# Side-chain swaps in a minibinder against a fulvocin C-related protein

The target was a bacteriocin fulvocin C-related protein from Phocaeicola. Its site combined a helical surface, where acidic side chains lay beside a small hydrophobic patch, with neighbouring loops bearing charged and aromatic residues.

Target sequence: MINMKIMKKKLFFCALLFMTVILSGCQNEETYSCNQEIDEWVHDNLNEIRAMSRSTWNDLDESVKRATFRAFTQQQKINFWKDKLNEVLQMEWNDEEKAHIAIILNYIDENPQIFDRTKERTDEEQEEIDIFFYKWVEDAKAQLNWDMPLITGIVATGNTLVDKSGKIRISTQSRALVKSSGEECDCEIDQYMRWCLTMDCETSRTGCKASEDGCGFFWDYPCDGTCGGV

Starting sequence of the 82-residue helical binder: MTEEEYEEALEEAALRLFFRFKRWRRRRHRHHGHHHHHHIADLTREELAEILGIDEEDLDENEEYIQMIVAIADQILEKHQR

Predicted starting complex, target first:
């Protein structure tokens, strides 16, 4: 009788302990994707990723590109966007278009802290960033007659911009990463720009997990939805 | 201040209100799971004063200016909510 009670209490405690361990999946270390297999891949390759150039990143399977970017250091993110924009400048632009791209290149030089994820921004600091990016996009549309596919191809993806219609190069490398639970979020719900182009950013039907960055301008905005809800 | 400078200041203030409203609404969405405010004009006086960072009495003293800012910010909001 007494030994049976003690045994049952120990078994219940052990079962509870195991259940709590199982339920704490994404909580124990820095998370670069809530897709478990992608996050594990990033952690397994972190040393290589922390030495990676944008050129190497551009050849990665598309499914790991955002998570890999999230794992970059501040200096790597600076180098990444400067490399992207310098690549864009090799296309044929008139003087006004070159000047507009140069504005955002200069912004990176003057504001390297925007890529520092170890520090929280004040609301005031975030407002200044939001206003600057908003005005840059609106000026591109009004003064240069750029459309959102082109603008997105310049500032909201690291992929190579192929032409002025906004076409980007998609990596042909396909590595079959085992798909685990949860699709990764790829847009910000309630976004102030139409980065999903003809679709709206919606709550994912499959329940993608939010991340703090990897979407929007310079991928500096949260991802908490999917384009079209899919 | 020139008329052009005043108009630029007015647009800047409206844009700050627009971003403050979106951030404020996002925080409420995370805690309540739905949006009750589709327009800045739908805010209560208390909510608007909180977002602007002023006392409710200041809303009355600056009513015409604040209503212009709210109207412009709602136009920005509608442009991007399609």
């Amino acid at each position: 009788m007494i030994n049976m009670k003690i045994m049952k209490k120990k078994l219940f405690f052990c079962a509870l302990l195991f259940m709590t361990v199982i339920l704490s999946g994404c909580q124990n270390e820095e998370t670069y994707s809530c897709n478990q297999e992608i996050d594990e891949w990033v952690h397994d390759n972190l040393n290589e990723i922390r030495a990676m150039s944008r050129s190497t990143w551009n050849d990665l399977d598309e499914s790991v590109k955002r998570a890999t970017f999230r794992a970059f250091t501040q200096q790597q993110k600076i180098n990444f966007w400067k490399d992207k924009l310098n690549e864009v400048l090799q296309m044929e632009w008139n003087d006004e278009e070159k000047a507009h791209i140069a504005i955002i290149l200069n912004y990176i030089d003057e504001n390297p802290q925007i890529f520092d994820r170890t520090k929280e921004r004040t609301d005031e600091e975030q407002e200044e960033i939001d206003i600057f990016f908003y005005k840059w996009v609106e000026d591109a549309k009004a003064q240069l007659n750029w459309d959102m596919p082109l603008i997105t191809g310049i500032v909201a993806t690291g992929n190579t911009l192929v032409d002025k219609s906004g076409k980007i190069r998609i990596s042909t490398q396909s590595r079959a990463l085992v798909k685990s639970s949860g699709e990764e979020c790829d847009c910000e719900i309630d976004q102030y720009m139409r980065w999903c182009l003809t679709m709206d950013c919606e709550t994912s039907r499959t329940g993608c997990k939010a991340s703090e960055d990897g979407c929007g301008f310079f991928w500096d905005y949260p991802c908490d939805g999917t384009c079209g809800g899919v | 201040m020139t008329e052009e400078e005043y108009e630029e200041a007015l647009e800047e203030a409206a844009l700050r209100l627009f971003f403050r409203f979106k951030r404020w609404r996002r925080r409420r969405h995370r805690h309540h799971g739905h949006h009750h405010h589709h327009h800045i004009a739908d805010l209560t006086r208390e909510e608007l004063a909180e977002i602007l960072g002023i006392d409710e009495e200041d809303l009355d003293e600056n009513e015409e200016y604040i209503q212009m800012i709210v109207a412009i910010a709602d136009q920005i909001l509608e442009k991007h909510q399609r």

The helical part of the site included target E124, E127, D130, I131, Y134, K135 and E138, while the loops supplied E188, D190, Y192, R194 and D224. The binder faced them with helix 1 and the end of helix 3. Each step applied a set of swaps to the current lead, meaning the best design up to that point, and was judged against it. All structures and effects on binding were computed, so they should be read as plausible estimates that no experiment has checked.

## Helix 1 beside the acidic loops

Step 1 introduced R26K, H29R and Q81R into the starting design, and predicted binding was stronger. Binder R26 had formed salt bridges with target E188 and D224, rested against E188 and hydrogen-bonded to the backbone of I189. Lysine kept only the salt bridges in this model, its positive charge still suiting the acidic loops. Binder R29, like the histidine before it, had no lasting contact, and R81 only grazed target R194. These contacts did not explain the gain, and no single swap could be credited. All three were carried forward in the current lead.

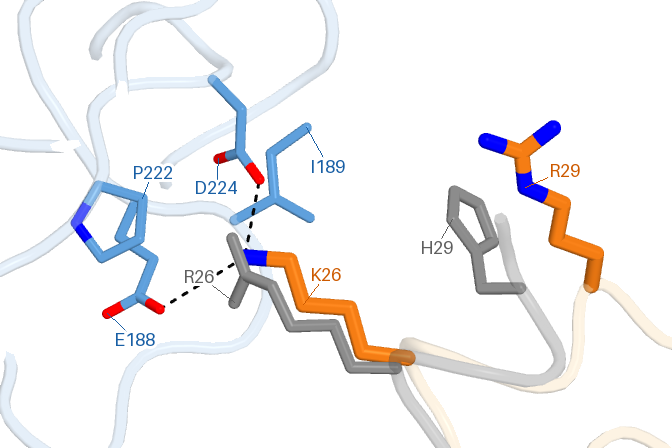
Binder swaps R26K and H29R with target E188, I189, P222 and D224, showing old side chains in gray, new ones in orange and target residues in blue. Here and below, any dashes link polar atoms that lie close in one sampled model; a bond that most other predictions lack is treated as absent in the text.

Step 2 combined E12N, K22I and K26D, which left computed binding about the same. Binder K22 had made a salt bridge and a backbone hydrogen bond with target D190 and lain against Y192, whereas isoleucine only brushed Y192. Aspartate at binder position 26 gave up the salt bridges to target E188 and D224, as expected of a charge reversal. Binder R16 also left target I131, and binder R27 parted from target D123. In return, binder N12 hydrogen-bonded to target K135. The contacts did not make clear why so much could be lost without an evident cost. The current lead was kept.

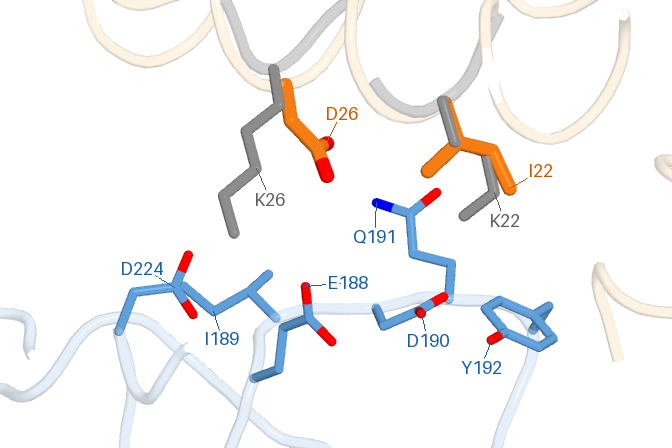
Binder swaps K22I and K26D with target E188, D190, Y192 and D224.

## The middle of helix 1 and its flanks

With R16H and F18Y in step 3, the modelled interface neither improved nor deteriorated. Binder H16 replaced arginine's salt bridge to target E127 with a hydrogen bond and sat against E127 and I131, suggesting that a polar ring could fill much the same role. Binder Y18 met target Y192 more lightly than phenylalanine had. Elsewhere, binder R29 gained a salt bridge to target D190, while binder H80 lost its hydrogen bond to the backbone of target Y192. Neither swap was retained.

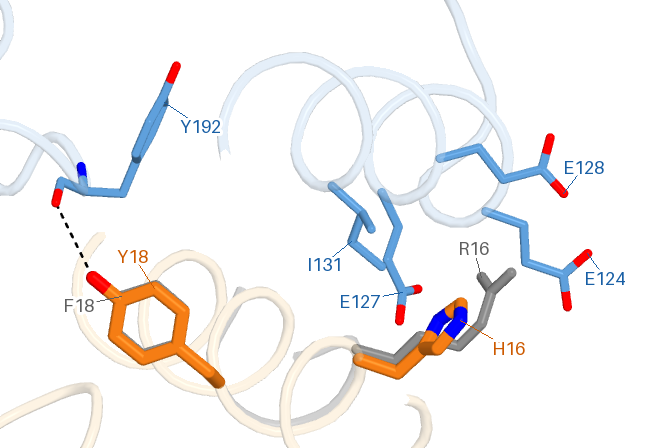
Binder swaps R16H and F18Y with target E127, I131 and Y192.

Step 4 paired F18I with F19L and was predicted to destabilize the complex. Binder F18 had leaned on target Y192, but isoleucine found no regular partner. Binder F19 had nestled among target D130, I131, Y134 and Y192, and leucine exchanged the Y134 contact for one with E127. Binder R23 also lost target Q126 and D130, and binder H80 lost its bond to the Y192 backbone. The smaller aliphatic side chains probably covered the target's tyrosines less well than the rings had, although their separate effects were unknown. The pair was discarded.

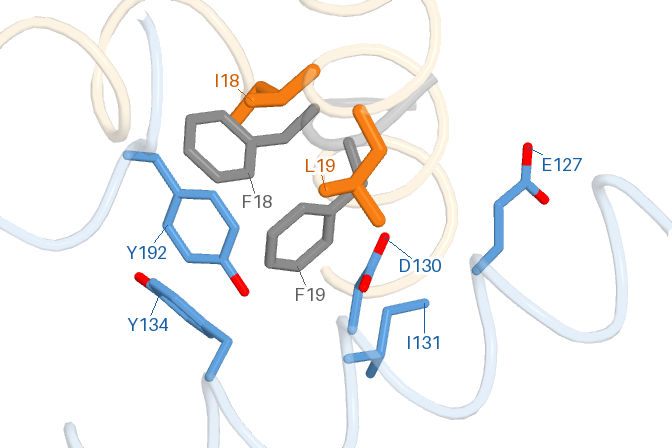
Binder swaps F18I and F19L with target E127, D130, I131, Y134 and Y192.

In step 5, E12T, R20N and R27N were made together, and computed binding went down. Binder R20 had lain along target E127 and formed a salt bridge with it, where the shorter, neutral asparagine offered only a hydrogen bond. R27N removed a salt bridge to target D123. Binder T12 remained as marginal to target I131 and K135 as glutamate had been, while binder R82 came close to the like-charged target R194. Loss of positive charge opposite an acidic surface was a plausible cause, and the current lead stood.

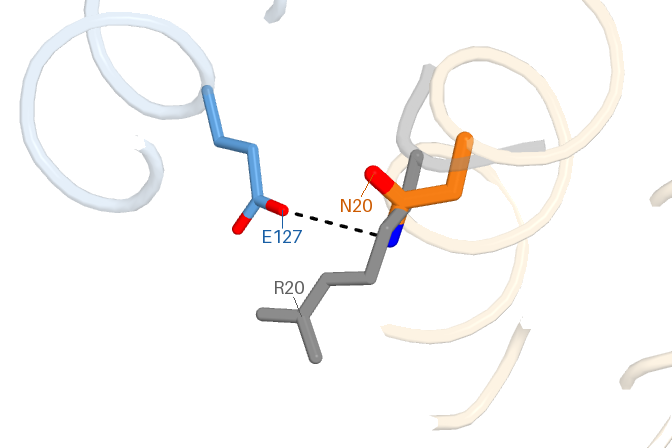
Binder swap R20N with target E127.

Step 6 brought in K22L and I51V, and the modelled interface improved. Leucine surrendered the salt bridge and backbone hydrogen bond that binder K22 had made with target D190, and only skimmed D190 and Y192. However, binder R29 now formed a salt bridge with D190, so the acid had acquired a different partner. Leucine's strong preference for helices may also have contributed. Binder position 51, in helix 2, had no sustained target contact before or after, but an indirect effect could not be excluded. Both swaps joined the current lead.

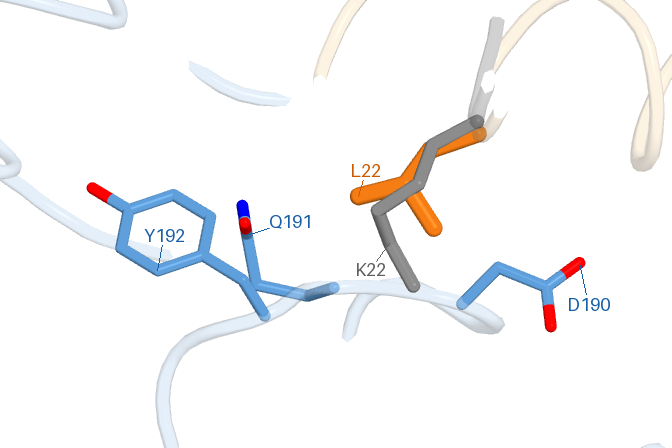
Binder swap K22L with target D190, Q191 and Y192.

## Helices 1 and 3 around target I131 and Y134

H35V and I76V, in step 7, were expected neither to help nor to hurt. Binder position 35 lay in a loop and did not engage the target with either side chain, while position 76 stayed in glancing contact with target Y134. The binder nevertheless shifted on the site, taking its F18 and F19 off target Y192 and breaking the salt bridge from its R25 to target D190. The contacts offered no explanation for the unchanged outcome, and the swaps were left behind.

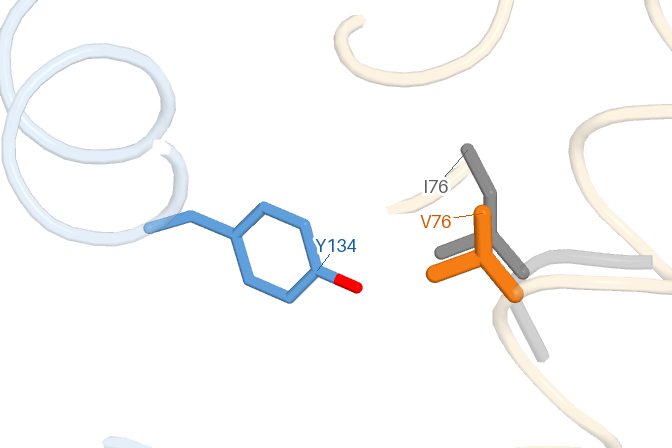
Binder swap I76V with target Y134.

Step 8 tested E12R and R16K, and predicted binding held roughly level. In the current lead, binder E12 formed a salt bridge with target K135. Arginine placed a like charge near that lysine but also settled against target I131. Binder K16 moved its salt bridge from target E127 to E124 and let go of I131, and binder R25 lost target D190. Gains and losses may have balanced, with the acidic helix offering alternative partners to a flexible cation. The current lead did not change.

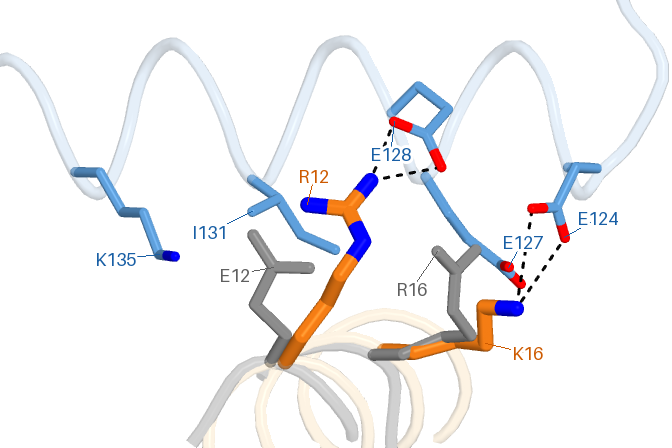
Binder swaps E12R and R16K with target E124, E127, I131 and K135.

After R23K, Q75E and H80N in step 9, the modelled interface deteriorated. Binder R23 had rested on target Q126 and formed a salt bridge with D130, whereas lysine turned to D123. Binder H80 had both pressed against target Y134 and hydrogen-bonded to it, but asparagine made only faint contact with Y134, Y192 and R194. Binder position 75 stayed out of the interface. The result suggested that arginine's reach, histidine's ring or both mattered here, and the set was dropped.

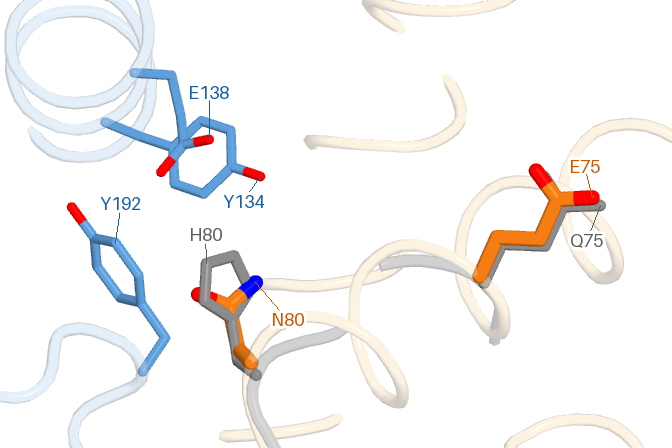
Binder swaps H80N and Q75E with target Y134, E138 and Y192.

Step 10 introduced F19P, R25P and R82V, and computed binding fell sharply. Proline at binder position 19 abandoned target I131, Y134 and Y192 and scarcely reached D130. R25P removed a salt bridge to target D190, which also lost binder R29. V82 stayed against target R194 without the former charge repulsion, but any benefit was outweighed. Proline lacks the backbone amide hydrogen that a helix uses, so two of them probably strained helix 1 as well as removing useful side chains. None of the swaps was kept.

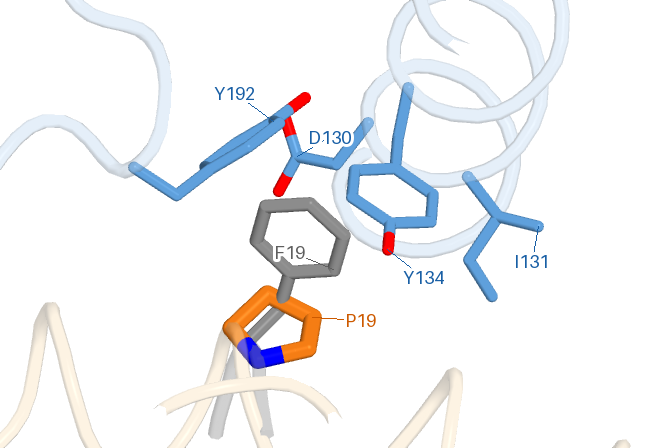
Binder swap F19P with target D130, I131, Y134 and Y192.

R16Q, F18W and K79P, combined in step 11, were predicted to destabilize the complex severely. Binder Q16 lost the salt bridge to target E127 and only grazed E127 and I131. Binder P79 lost the salt bridge to target E138, and the adjacent H80 no longer hydrogen-bonded to target Y134, perhaps because proline distorted the end of helix 3. Binder W18 spanned target Y134 and Y192, and binder R23 gained a salt bridge to target E127. Whether tryptophan itself was useful could not be judged in this company. The current lead remained.

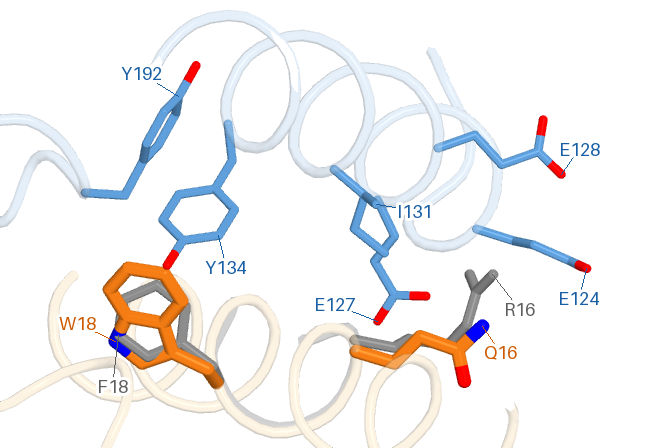
Binder swaps R16Q and F18W with target E127, I131, Y134 and Y192.

Step 12 repeated R23K and H80N without Q75E, and predicted binding was weaker. Binder K23 again failed to pair with target D130, this time merely brushing D123 and Q126. Binder N80 preserved the hydrogen bond to target Y134 but not the close packing of the histidine ring. Q75E was therefore unnecessary for a loss like that of step 9, although the remaining swaps could not be separated. Both were set aside.

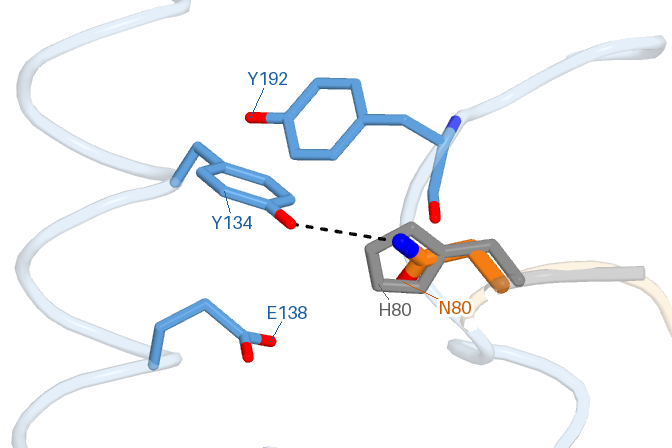
Binder swap H80N with target Y134, E138 and Y192.

## The charged rim and the hydrophobic patch

Step 13 made R20K and R29K, with little change in computed binding. Binder K20 retained the packing and salt bridge with target E127, though not the bridge to E124, and binder K29 still paired with target D190. Binder R23 moved its packing from target Q126 to D123. Positive charge seemed to matter more at positions 20 and 29 than the exact side chain. The current lead kept its arginines.

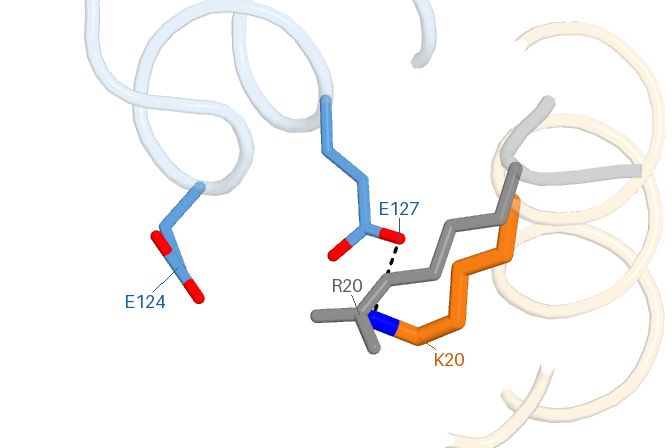
Binder swap R20K with target E124 and E127.

In step 14, F18L and R20Y were expected to hurt binding greatly. Binder L18 hardly reached target Y192, while Y20 lay against target D123 and had no charge with which to bridge E124 and E127. The binder changed its placement, losing the contact of its L15 with target K135 and the hydrogen bond of its H80 to target Y134. Removing a ring and a cation together may have loosened its alignment on the site. The pair was not adopted.

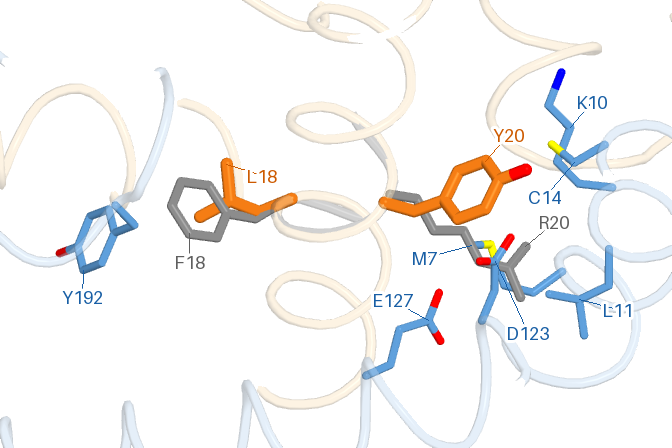
Binder swaps F18L and R20Y with target residues including D123, E127 and Y192, the old binder being overlaid on the new placement.

Step 15 combined R25Y with K79E, and the modelled interface worsened. Tyrosine made only slight contact with target D190, where binder R25 had formed a salt bridge. Binder E79 lost the salt bridge to target E138 and disengaged, consistent with one acid avoiding another. Poorer charge complementarity at either position, or both, probably accounted for the loss, and the current lead was retained.

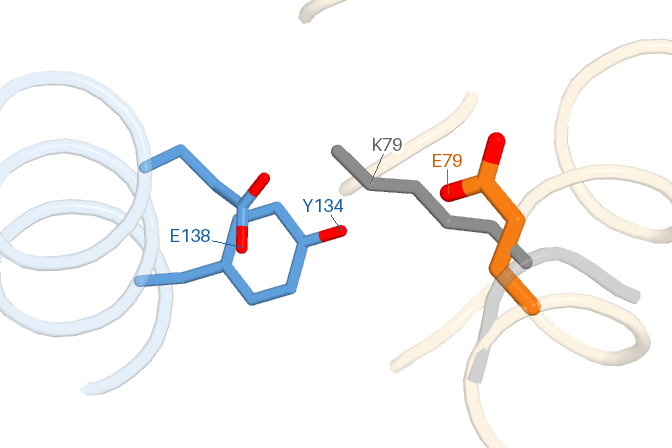
Binder swap K79E with target Y134 and E138.

With L15R, R20V and R23N in step 16, predicted binding was far weaker. Binder L15 had fitted against target I131, Y134 and K135, whereas arginine only skimmed Y134, perhaps because a cation suited neither the hydrophobic patch nor the nearby lysine. Binder V20 still touched target E127 and binder N23 hydrogen-bonded to target D130, but neither could form a salt bridge. Bridges from binder E12 to target K135 and from binder K26 to target D224 also vanished. New contacts, including binder R29 with D224, did not compensate, and the swaps were rejected.

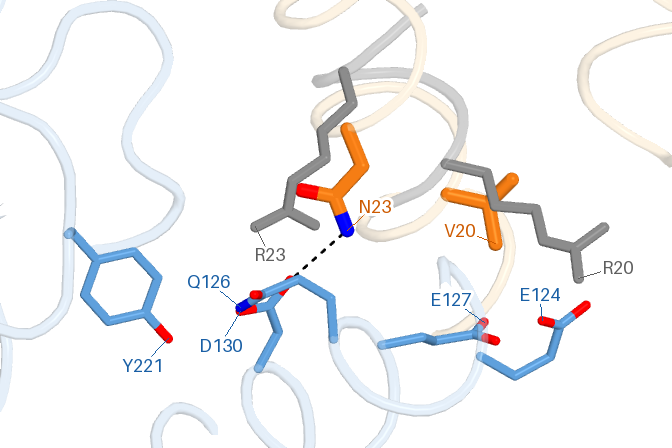
Binder swaps R20V and R23N with target E124, Q126, E127 and D130.

Step 17 introduced E12A, F18N and F19Y, and computed binding dropped steeply. Binder A12 and N18 lost their respective contacts with target K135 and Y192. Binder Y19 stayed against target D130 and Y134 but left I131 and Y192. The binder moved, and its R25 and K26 lost salt bridges to target D190 and E188, respectively. Making the phenylalanine pair more polar probably disturbed the fit around Y192, though no swap was isolated. The current lead was unchanged.

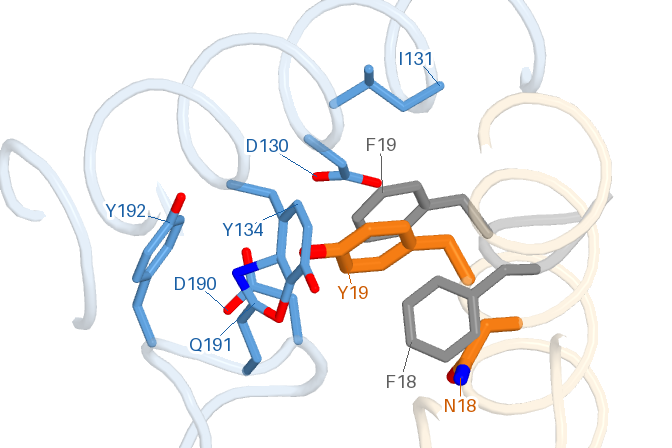
Binder swaps F18N and F19Y with target D130, I131, Y134 and Y192.

## The interface as a whole

The best design was the lead from step 6, which carried K22L, R26K, H29R, I51V and Q81R and had stronger predicted binding than the start.

Final sequence: MTEEEYEEALEEAALRLFFRFLRWRKRRRRHHGHHHHHHIADLTREELAEVLGIDEEDLDENEEYIQMIVAIADQILEKHRR

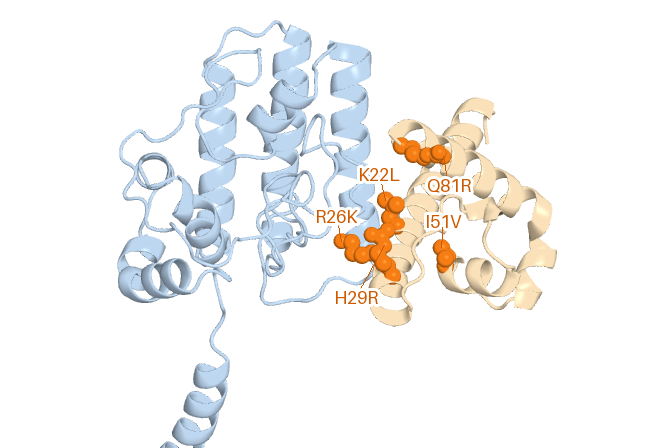
The final complex, with the target in pale blue, the binder in pale orange and side chains that differ from the start as orange spheres.

The predictions favored a hydrophobic centre bordered by positive charge, although grouped swaps left each position's preference an inference. At the centre, they favored binder L15 against target I131, Y134 and K135, an aromatic ring at binder position 18 beside target Y192, and binder F19 among target D130, I131, Y134 and Y192. Binder H80 supplied both a ring and a hydrogen bond to target Y134.

Around that centre, they favored binder R23 for target D130, arginine or lysine at binder position 20 for target E127, cations at binder positions 25 and 29 for target D190, and binder K79 for target E138. Binder positions 12, 16, 22 and 26 accepted some variation, with leucine at 22 and lysine at 26 in the best design. The predictions argued against proline in the contacting helices, small or aliphatic replacements for the phenylalanines, a positive charge at position 15, and neutral or acidic side chains at positions 20, 25 and 79.